The starting design was a 94-residue minibinder that lay with its third and fourth helices against a largely helical surface of its target, an iron dependent repressor metal binding and dimerisation domain-containing protein from a Thermoplasmatota archaeon. Every structure and binding effect described here was predicted by computation, not measured.

Target sequence: MCKGDLTKRDREHMITIFLLGGLENPVGPSKLATRRGMSRAGALQKMKRLEEYGVGEYMPKKGLKINCRGKEIIENEILRHHVVENFFQKSLGMGFEEACEESSKLSSEMSERMIELINSSYGDDISCECGLCLDPPFAPEDLKECHWCKQLFEEGDNDR

Starting binder: QPPFSVREEDFSPEEREILSRLKDRGKGNAEPIIAALREALKVLEENPGVDPNSAEEKLIRLALDYIEKNGEERAPARADLARILVLGAFAAAQ

In silico complex, binder last:
Amino acid sequence: MCKGDLTKRDREHMITIFLLGGLENPVGPSKLATRRGMSRAGALQKMKRLEEYGVGEYMPKKGLKINCRGKEIIENEILRHHVVENFFQKSLGMGFEEACEESSKLSSEMSERMIELINSSYGDDISCECGLCLDPPFAPEDLKECHWCKQLFEEGDNDR
Amino acid sequence: QPPFSVREEDFSPEEREILSRLKDRGKGNAEPIIAALREALKVLEENPGVDPNSAEEKLIRLALDYIEKNGEERAPARADLARILVLGAFAAAQ
Repeated sequence: MCKGDLTKRDREHMITIFLLGGLENPVGPSKLATRRGMSRAGALQKMKRLEEYGVGEYMPKKGLKINCRGKEIIENEILRHHVVENFFQKSLGMGFEEACEESSKLSSEMSERMIELINSSYGDDISCECGLCLDPPFAPEDLKECHWCKQLFEEGDNDR
Repeated sequence: QPPFSVREEDFSPEEREILSRLKDRGKGNAEPIIAALREALKVLEENPGVDPNSAEEKLIRLALDYIEKNGEERAPARADLARILVLGAFAAAQ
């Protein structure tokens, strides 16, 4: 049975797992739960669903390790967010925080063609005011300075 | 190479015609840009094959709201935005 649909929330969890080092080493459900402000049982259930989608392998007692397909999906999500965010800032004059918020609502649901068209309006020069180099491959340490990625990584810290 | 790199040669003849037609409509003020965006939104809204809450419709509504309320921005940058959004609407409507 084929599971064809990763949700926006699924991809956000994948980004958090990636930031925890999930491409190189398995990430346990407790670490995901802490970062995303969810129960350990919920994090485990999510990780099992991600494995079913084919974006990683769940290793008993160790957690989920993201595979190459998962890495591509994560990097595409990050690029889409910043392409659209940059477009809002440069074309509409939208402030950074507002552009980040509006992009977080729309970029993951836009068609690939729309993203390609938007990106073509600025050539190959993609830049972010937060200073990130938006040229894959991404190192998790560099992405933790991204405002949006930081929010995903720190969602659970509000309880502290 | 980034997966979002698009070259002019990757545009279809139809896409290039749309881009060319809109090139001069944003000169001087926002009214032609607003009119083009409203036409694109109407194309999407009247197409039964398009989800009425699609990201494309939401994007066009956001752009209209921002341009109408903030009014005074540089027309050339917003003309480029209008061309892209109209093209996206046309593609979504088939």

On binder helix 3, Leu59 and Leu62 shared the target's Phe88, while Glu56 hydrogen-bonded to the target's Ser111. From helix 4, the binder's Leu81, Ile84, Leu85 and Leu87 covered a hydrophobic stretch that included target residues Phe87, Leu92, Met114, Leu117 and Ile118. Each mutant carried one swap in the binder and was compared with the reference, the best design so far, initially this one.

## Asp10Asn

Asp10, in a binder loop, had no lasting contact with the target. Asp10Asn yielded a binder predicted to grip about as firmly as the reference. The asparagine also stayed clear, so the lost charge probably mattered little. The swap was not kept.

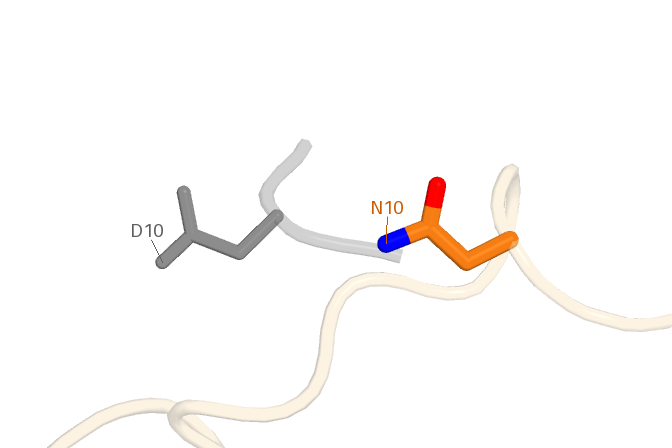
Asp10Asn, with no target residue near enough to draw; close-ups show old side chains in gray, new ones in orange and target residues in blue. These views use one predicted model apiece and draw its polar contacts as dashes; the discussion ignores those that don't recur across predictions.

## Leu85Pro

Leu85, on binder helix 4, rested against the target's Met114. Following Leu85Pro, the modelled complex showed impaired binding, and the swap was dropped. Proline made no stable contact and the binder shifted, parting its Leu81 from the target's Phe87 and Ser91, and its Ile84 from the target's Leu117. Proline lacks a backbone amide hydrogen, so it probably disturbed the helix as well as removing a hydrophobic contact.

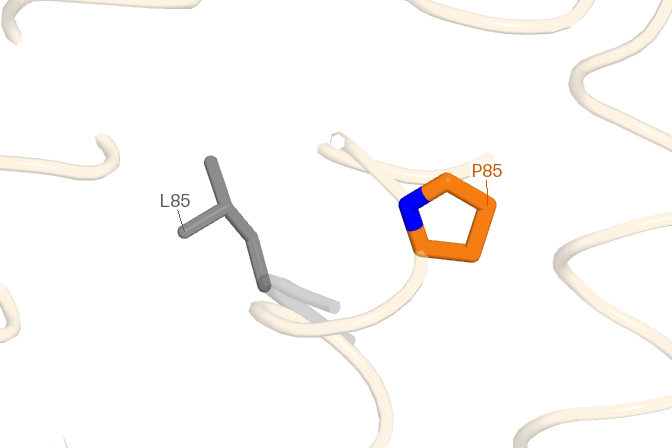
Leu85Pro, with the old binder laid onto the new pose and no target residue within drawing range.

## Glu15Phe

Glu15, on binder helix 1, did not engage the target. Essentially no effect on affinity was expected from Glu15Phe. The ring found no partner either, and a hydrophobic group presumably offers little with nothing to cover. The reference stood.

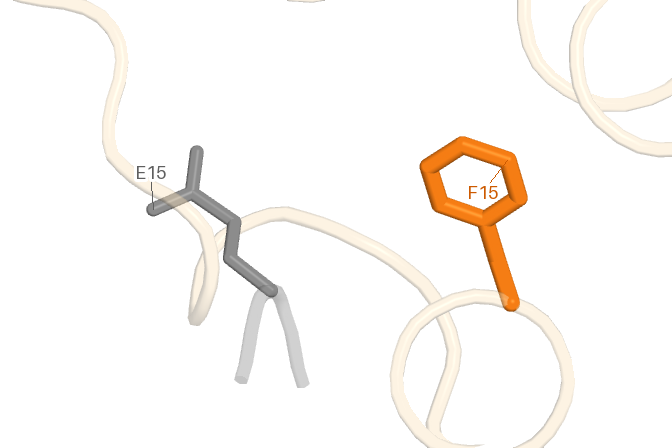
Glu15Phe, with the old binder superimposed on the new pose and no target residue close by.

## Tyr66Pro

Tyr66, on binder helix 3, lay against the target's Leu92, Gly93 and Met94 and hydrogen-bonded to the Gly93 backbone. Tyr66Pro was predicted to be strongly affinity-reducing and was discarded. The mutant could not be placed reliably on the target. Proline likely distorted an interface helix while taking away a long side chain's reach.

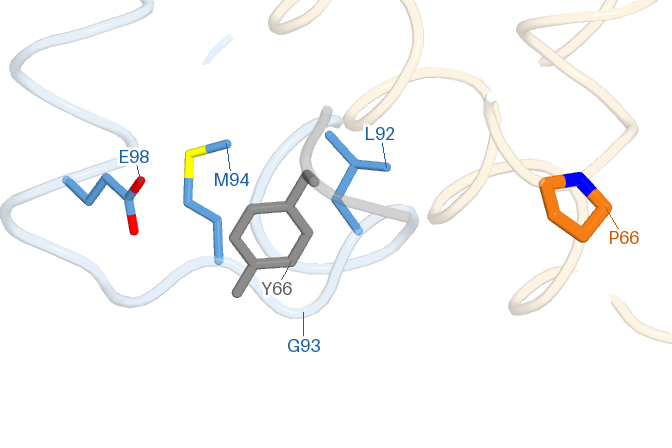
Tyr66Pro laid onto the earlier pose, beside target residues Leu92, Gly93, Met94 and Glu98.

## Phe4Val

Phe4, in a binder loop, only grazed the target's Glu116. With Phe4Val, the binder was a predicted hit comparable to the reference, which stayed in place. Valine brushed the target's Arg113 and Glu116, and such glancing contacts probably contributed little with either side chain.

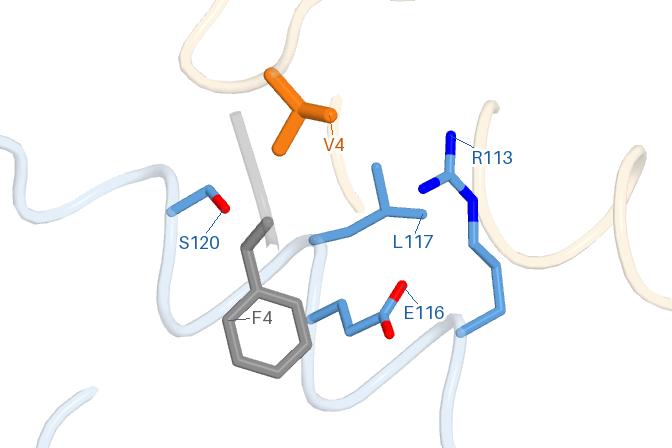
Phe4Val, with the old binder laid onto the new pose, near target residues Arg113, Glu116, Leu117 and Ser120.

## Asn70Tyr

Asn70, on binder helix 3, had no regular partner on the target. Asn70Tyr was estimated to boost binding, and the mutant became the reference. The tyrosine formed no lasting contact either, but the binder moved: its Ala55 reached the target's Leu106, and its Leu81 left the target's Phe87. The new seating may have helped, though the contacts did not clearly explain the gain.

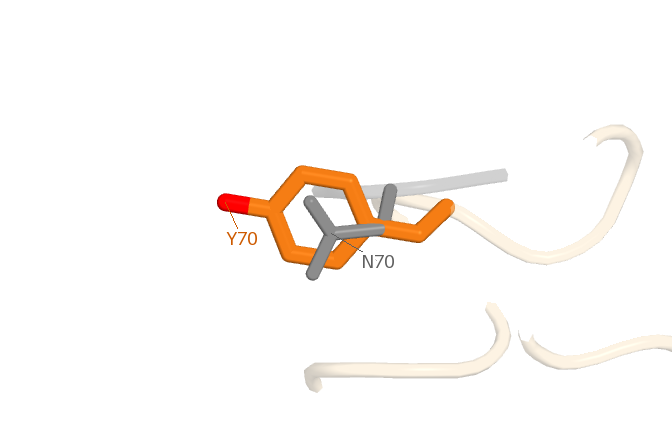
Asn70Tyr, with no target residue near enough to appear.

## Tyr66Lys

In the new reference, the binder's Tyr66 touched the target's Leu92 and Met94 and hydrogen-bonded to its Glu98. Tyr66Lys yielded a binder predicted to grip more firmly, and it was carried forward alongside Tyr70.

Lysine kept both hydrophobic contacts and formed a salt bridge with Glu98. The binder's Tyr70 now met the target's Gly93 and Met94 and also hydrogen-bonded to Glu98, while the binder's Ala55 lost the target's Leu106. Unlike proline, lysine suits a helix, and it probably fitted here because its hydrocarbon stem could cover nonpolar residues while its charged tip reached the acid.

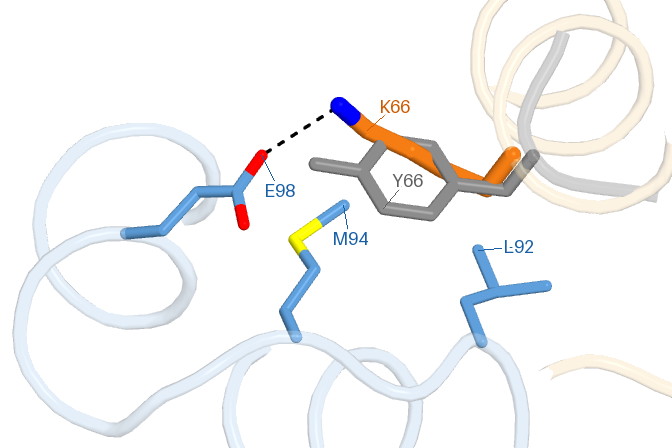
Tyr66Lys with target residues Leu92, Met94 and Glu98.

## Ala82Ile

Ala82, on binder helix 4, made no sustained contact with the target. Following Ala82Ile, the modelled complex showed severely impaired binding, and the swap was rejected. Isoleucine did not reach the target, whose Arg113 traded the binder's Val6 for its Ala91. That hardly explained so large a loss; the branched side chain may have crowded the binder's own fold.

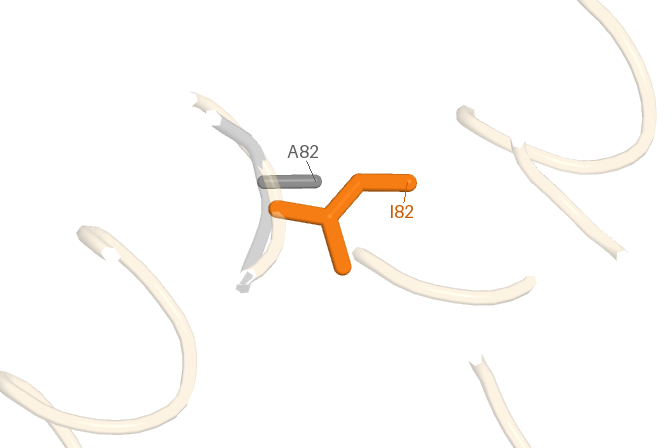
Ala82Ile, with no target residue in drawing range.

## Asp10Asn on the Lys66 and Tyr70 background

The binder's Asp10 still lay clear of the target. The expected effect of Asp10Asn on affinity was again negligible, and the reference was retained. Asparagine made no contact, suggesting that this loop position remained indifferent to the charge.

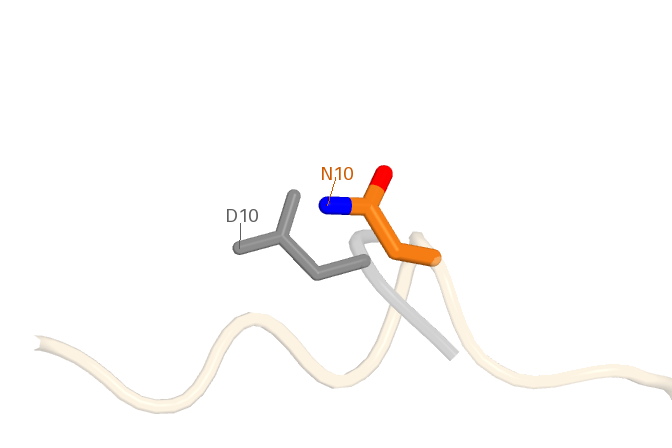
Asp10Asn, with no target residue close enough to show.

## Ile33Val

Ile33, on binder helix 2, was not part of the interface. Ile33Val was predicted to be roughly affinity-neutral and was not adopted. Valine also stayed off the target, and the binder's Val6 lost the target's Arg113, hinting that this peripheral contact was dispensable.

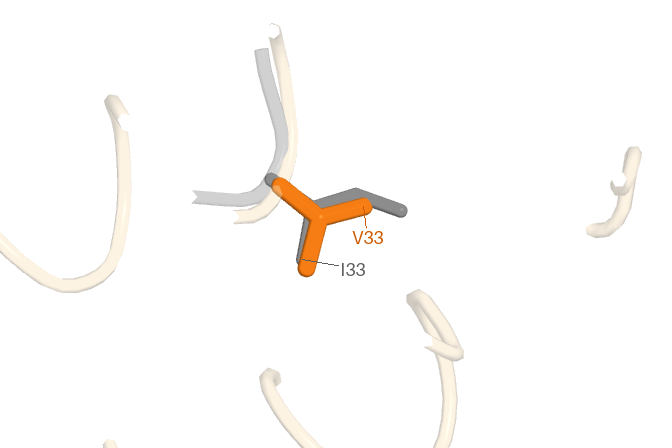
Ile33Val, with no target residue nearby to draw.

## Arg78Asn

Arg78, in the loop before binder helix 4, had no persistent target contact. The binder with Arg78Asn was a far weaker predicted hit than the reference and was set aside. Asparagine touched nothing on the target, yet the binder's Tyr70 lost the target's Met94 and Glu98, and its Ala75 lost the target's Leu92. Arginine may have supported the loop shape that positioned these neighbours.

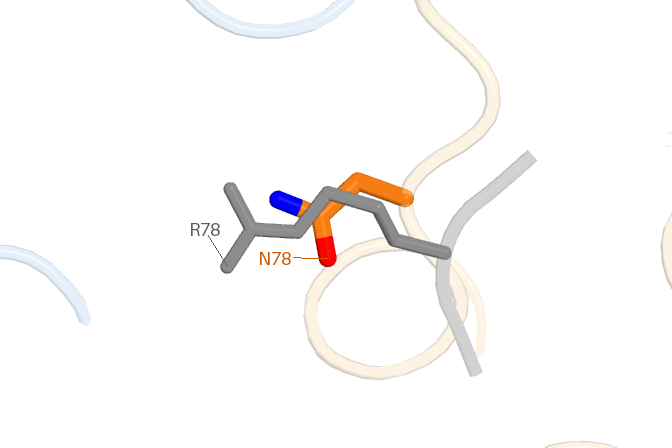
Arg78Asn, with no target residue close enough to include.

## Leu85Pro on the Lys66 and Tyr70 background

The binder's Leu85 now leaned on the target's Phe87. Leu85Pro was estimated to diminish binding sharply, so leucine stayed. Proline again lost contact and the binder shifted, pulling its Lys66 off the target's Leu92 and its Tyr70 off the target's Gly93. New contacts, including a salt bridge from binder Glu15 to target Arg113, apparently could not make up for a disturbed helix 4.

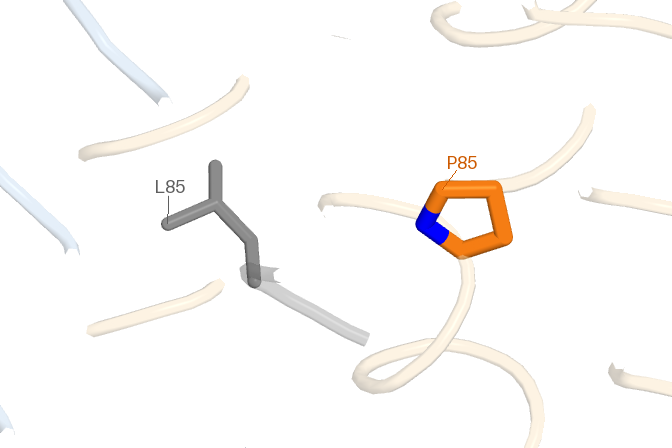
Leu85Pro, with the old binder overlaid on the new pose and no target residue near enough to draw.

## Ala89Gly

Ala89, on binder helix 4, just skimmed the target's Met114. Ala89Gly yielded a binder expected to grip about as firmly as the reference. Glycine remained in faint contact with Met114, so the methyl group probably added little. The swap was not retained.

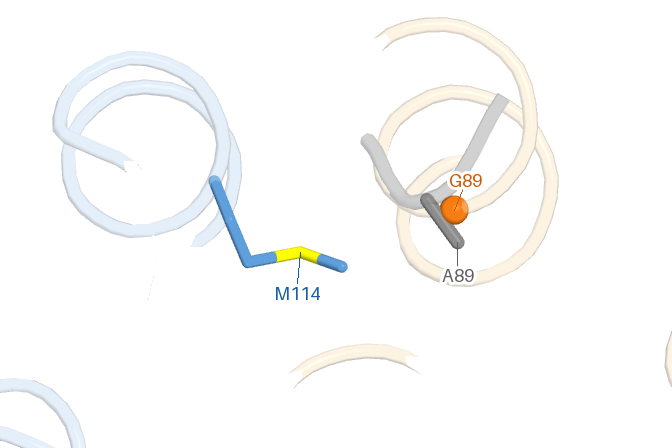
Ala89Gly beside the target's Met114.

## Leu85Arg

The binder's Leu85 still sat against the target's Phe87. Following Leu85Arg, predicted binding was greatly impaired, and the reference held. No trustworthy placement emerged for the mutant. Arginine is comfortable in helices, so the likely problem was a bulky charge among hydrophobic residues. With the proline mutants, this suggested a need for a nonpolar side chain that also suits a helix.

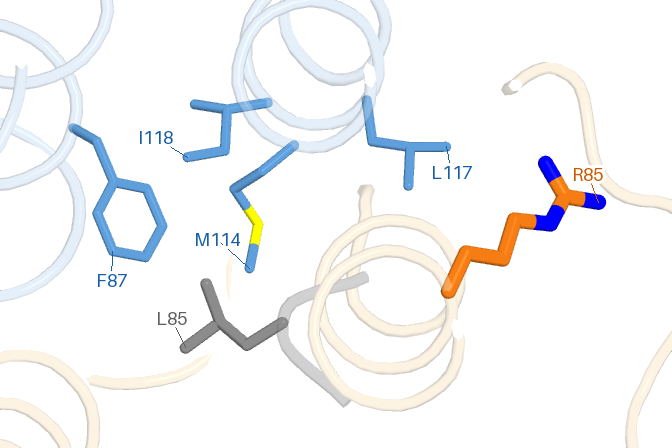
Leu85Arg laid onto the earlier pose, with target residues Phe87, Met114, Leu117 and Ile118.

## Arg74Asn

Arg74, in the loop after binder helix 3, lay against the target's Gly93 and hydrogen-bonded to its backbone. The computed effect of Arg74Asn on affinity was highly detrimental, and it was not kept. Asparagine lost both interactions, probably being too short. Nearby contacts rearranged: the target's Leu92 exchanged the binder's Ala63 for its Leu62 and Leu81, and the binder's Tyr70 left the target's Met94.

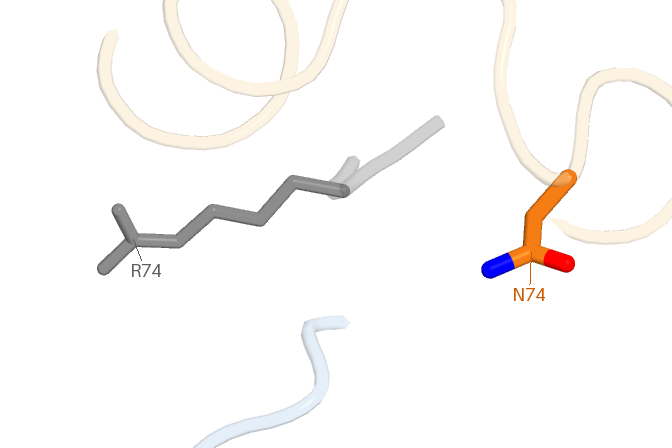
Arg74Asn, with the old binder laid onto the new pose and no target residue in range.

## Tyr70Asn

The binder's Tyr70 covered the target's Gly93 and Met94 and hydrogen-bonded to its Glu98. Tyr70Asn, restoring the original residue with Lys66 present, was predicted to be strongly affinity-reducing, so tyrosine remained. Asparagine managed only a hydrogen bond to the target's Leu92 backbone, and the binder's Ala75 and Val6 lost contacts. The small amide probably could not replace the ring's surface or its reach to Glu98.

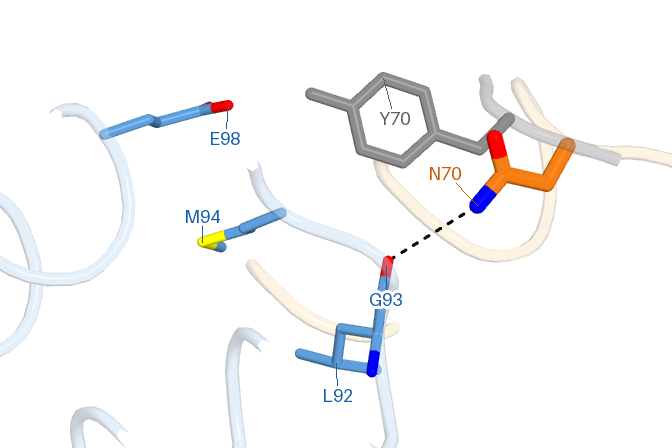
Tyr70Asn with target residues Leu92, Gly93, Met94 and Glu98.

## Leu87Met

Leu87, on binder helix 4, contacted the target's Leu117. With Leu87Met, the binder was a predicted hit on a par with the reference, which was unchanged. Methionine kept the contact, suggesting that the site cared more about hydrophobicity than exact shape.

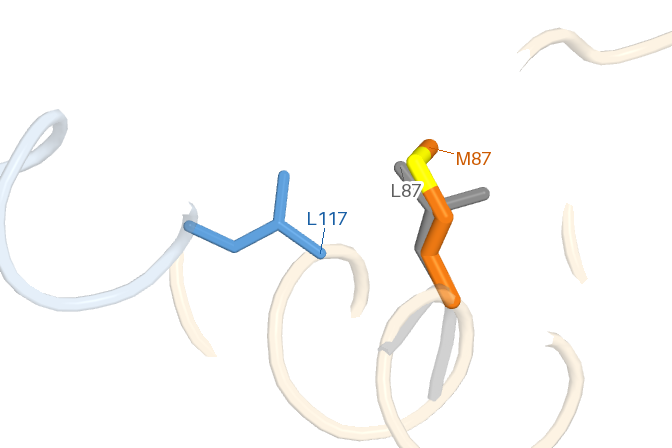
Leu87Met next to the target's Leu117.

## Leu62Phe

Leu62, on binder helix 3, nestled against the target's Phe88, Met94 and Glu102. Leu62Phe was estimated to diminish binding greatly and was rejected. Phenylalanine kept all three partners and added the target's Leu92, so lost contacts did not explain the result. The larger, rigid ring may have strained a site already filled by leucine.

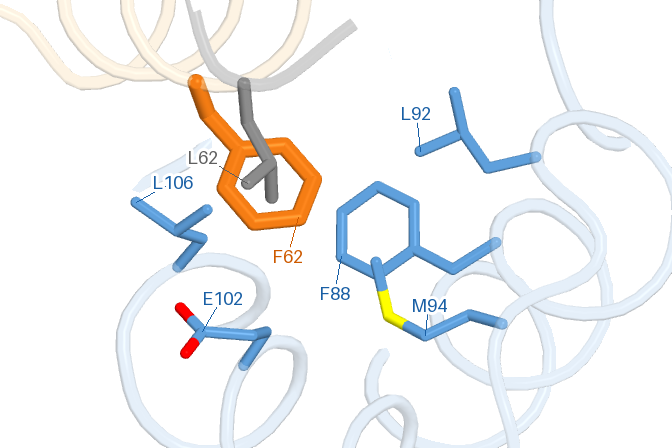
Leu62Phe among target residues Phe88, Leu92, Met94, Glu102 and Leu106.

## What the target wants

The best design carried Asn70Tyr and Tyr66Lys. It was predicted to bind far better than the start, with a confidently modelled interface.

Final binder: QPPFSVREEDFSPEEREILSRLKDRGKGNAEPIIAALREALKVLEENPGVDPNSAEEKLIRLALDKIEKYGEERAPARADLARILVLGAFAAAQ

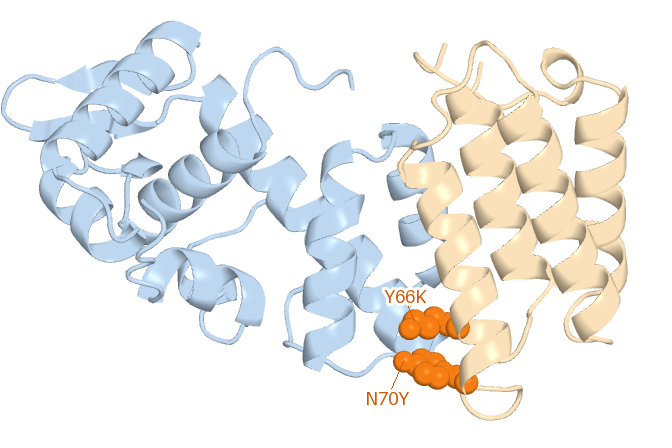
The final complex, with the target in pale blue, the binder in pale orange and the changed side chains as orange spheres.

The predictions favored a hydrophobic centre, with leucine at binder position 62 against the target's Phe88, leucine at 85 against its Phe87, and leucine or methionine at 87 against its Leu117. The binder's Leu59, Leu81 and Ile84 extended this surface and its Glu56 bonded to the target's Ser111, though these were never varied.

Around target residues Leu92 to Glu98, the predictions favored long side chains combining nonpolar surface with a polar tip: binder Lys66 and Tyr70 engaging Glu98, and Arg74 reaching the Gly93 backbone. They also favored keeping the binder's Arg78 and small Ala82, although neither held the target directly.

They disfavored proline in the interface helices, arginine at binder position 85, extra bulk at 62 or 82, and shortening to asparagine at 70, 74 or 78. The swaps tried at binder positions 4, 10, 15, 33 and 89 made little predicted difference.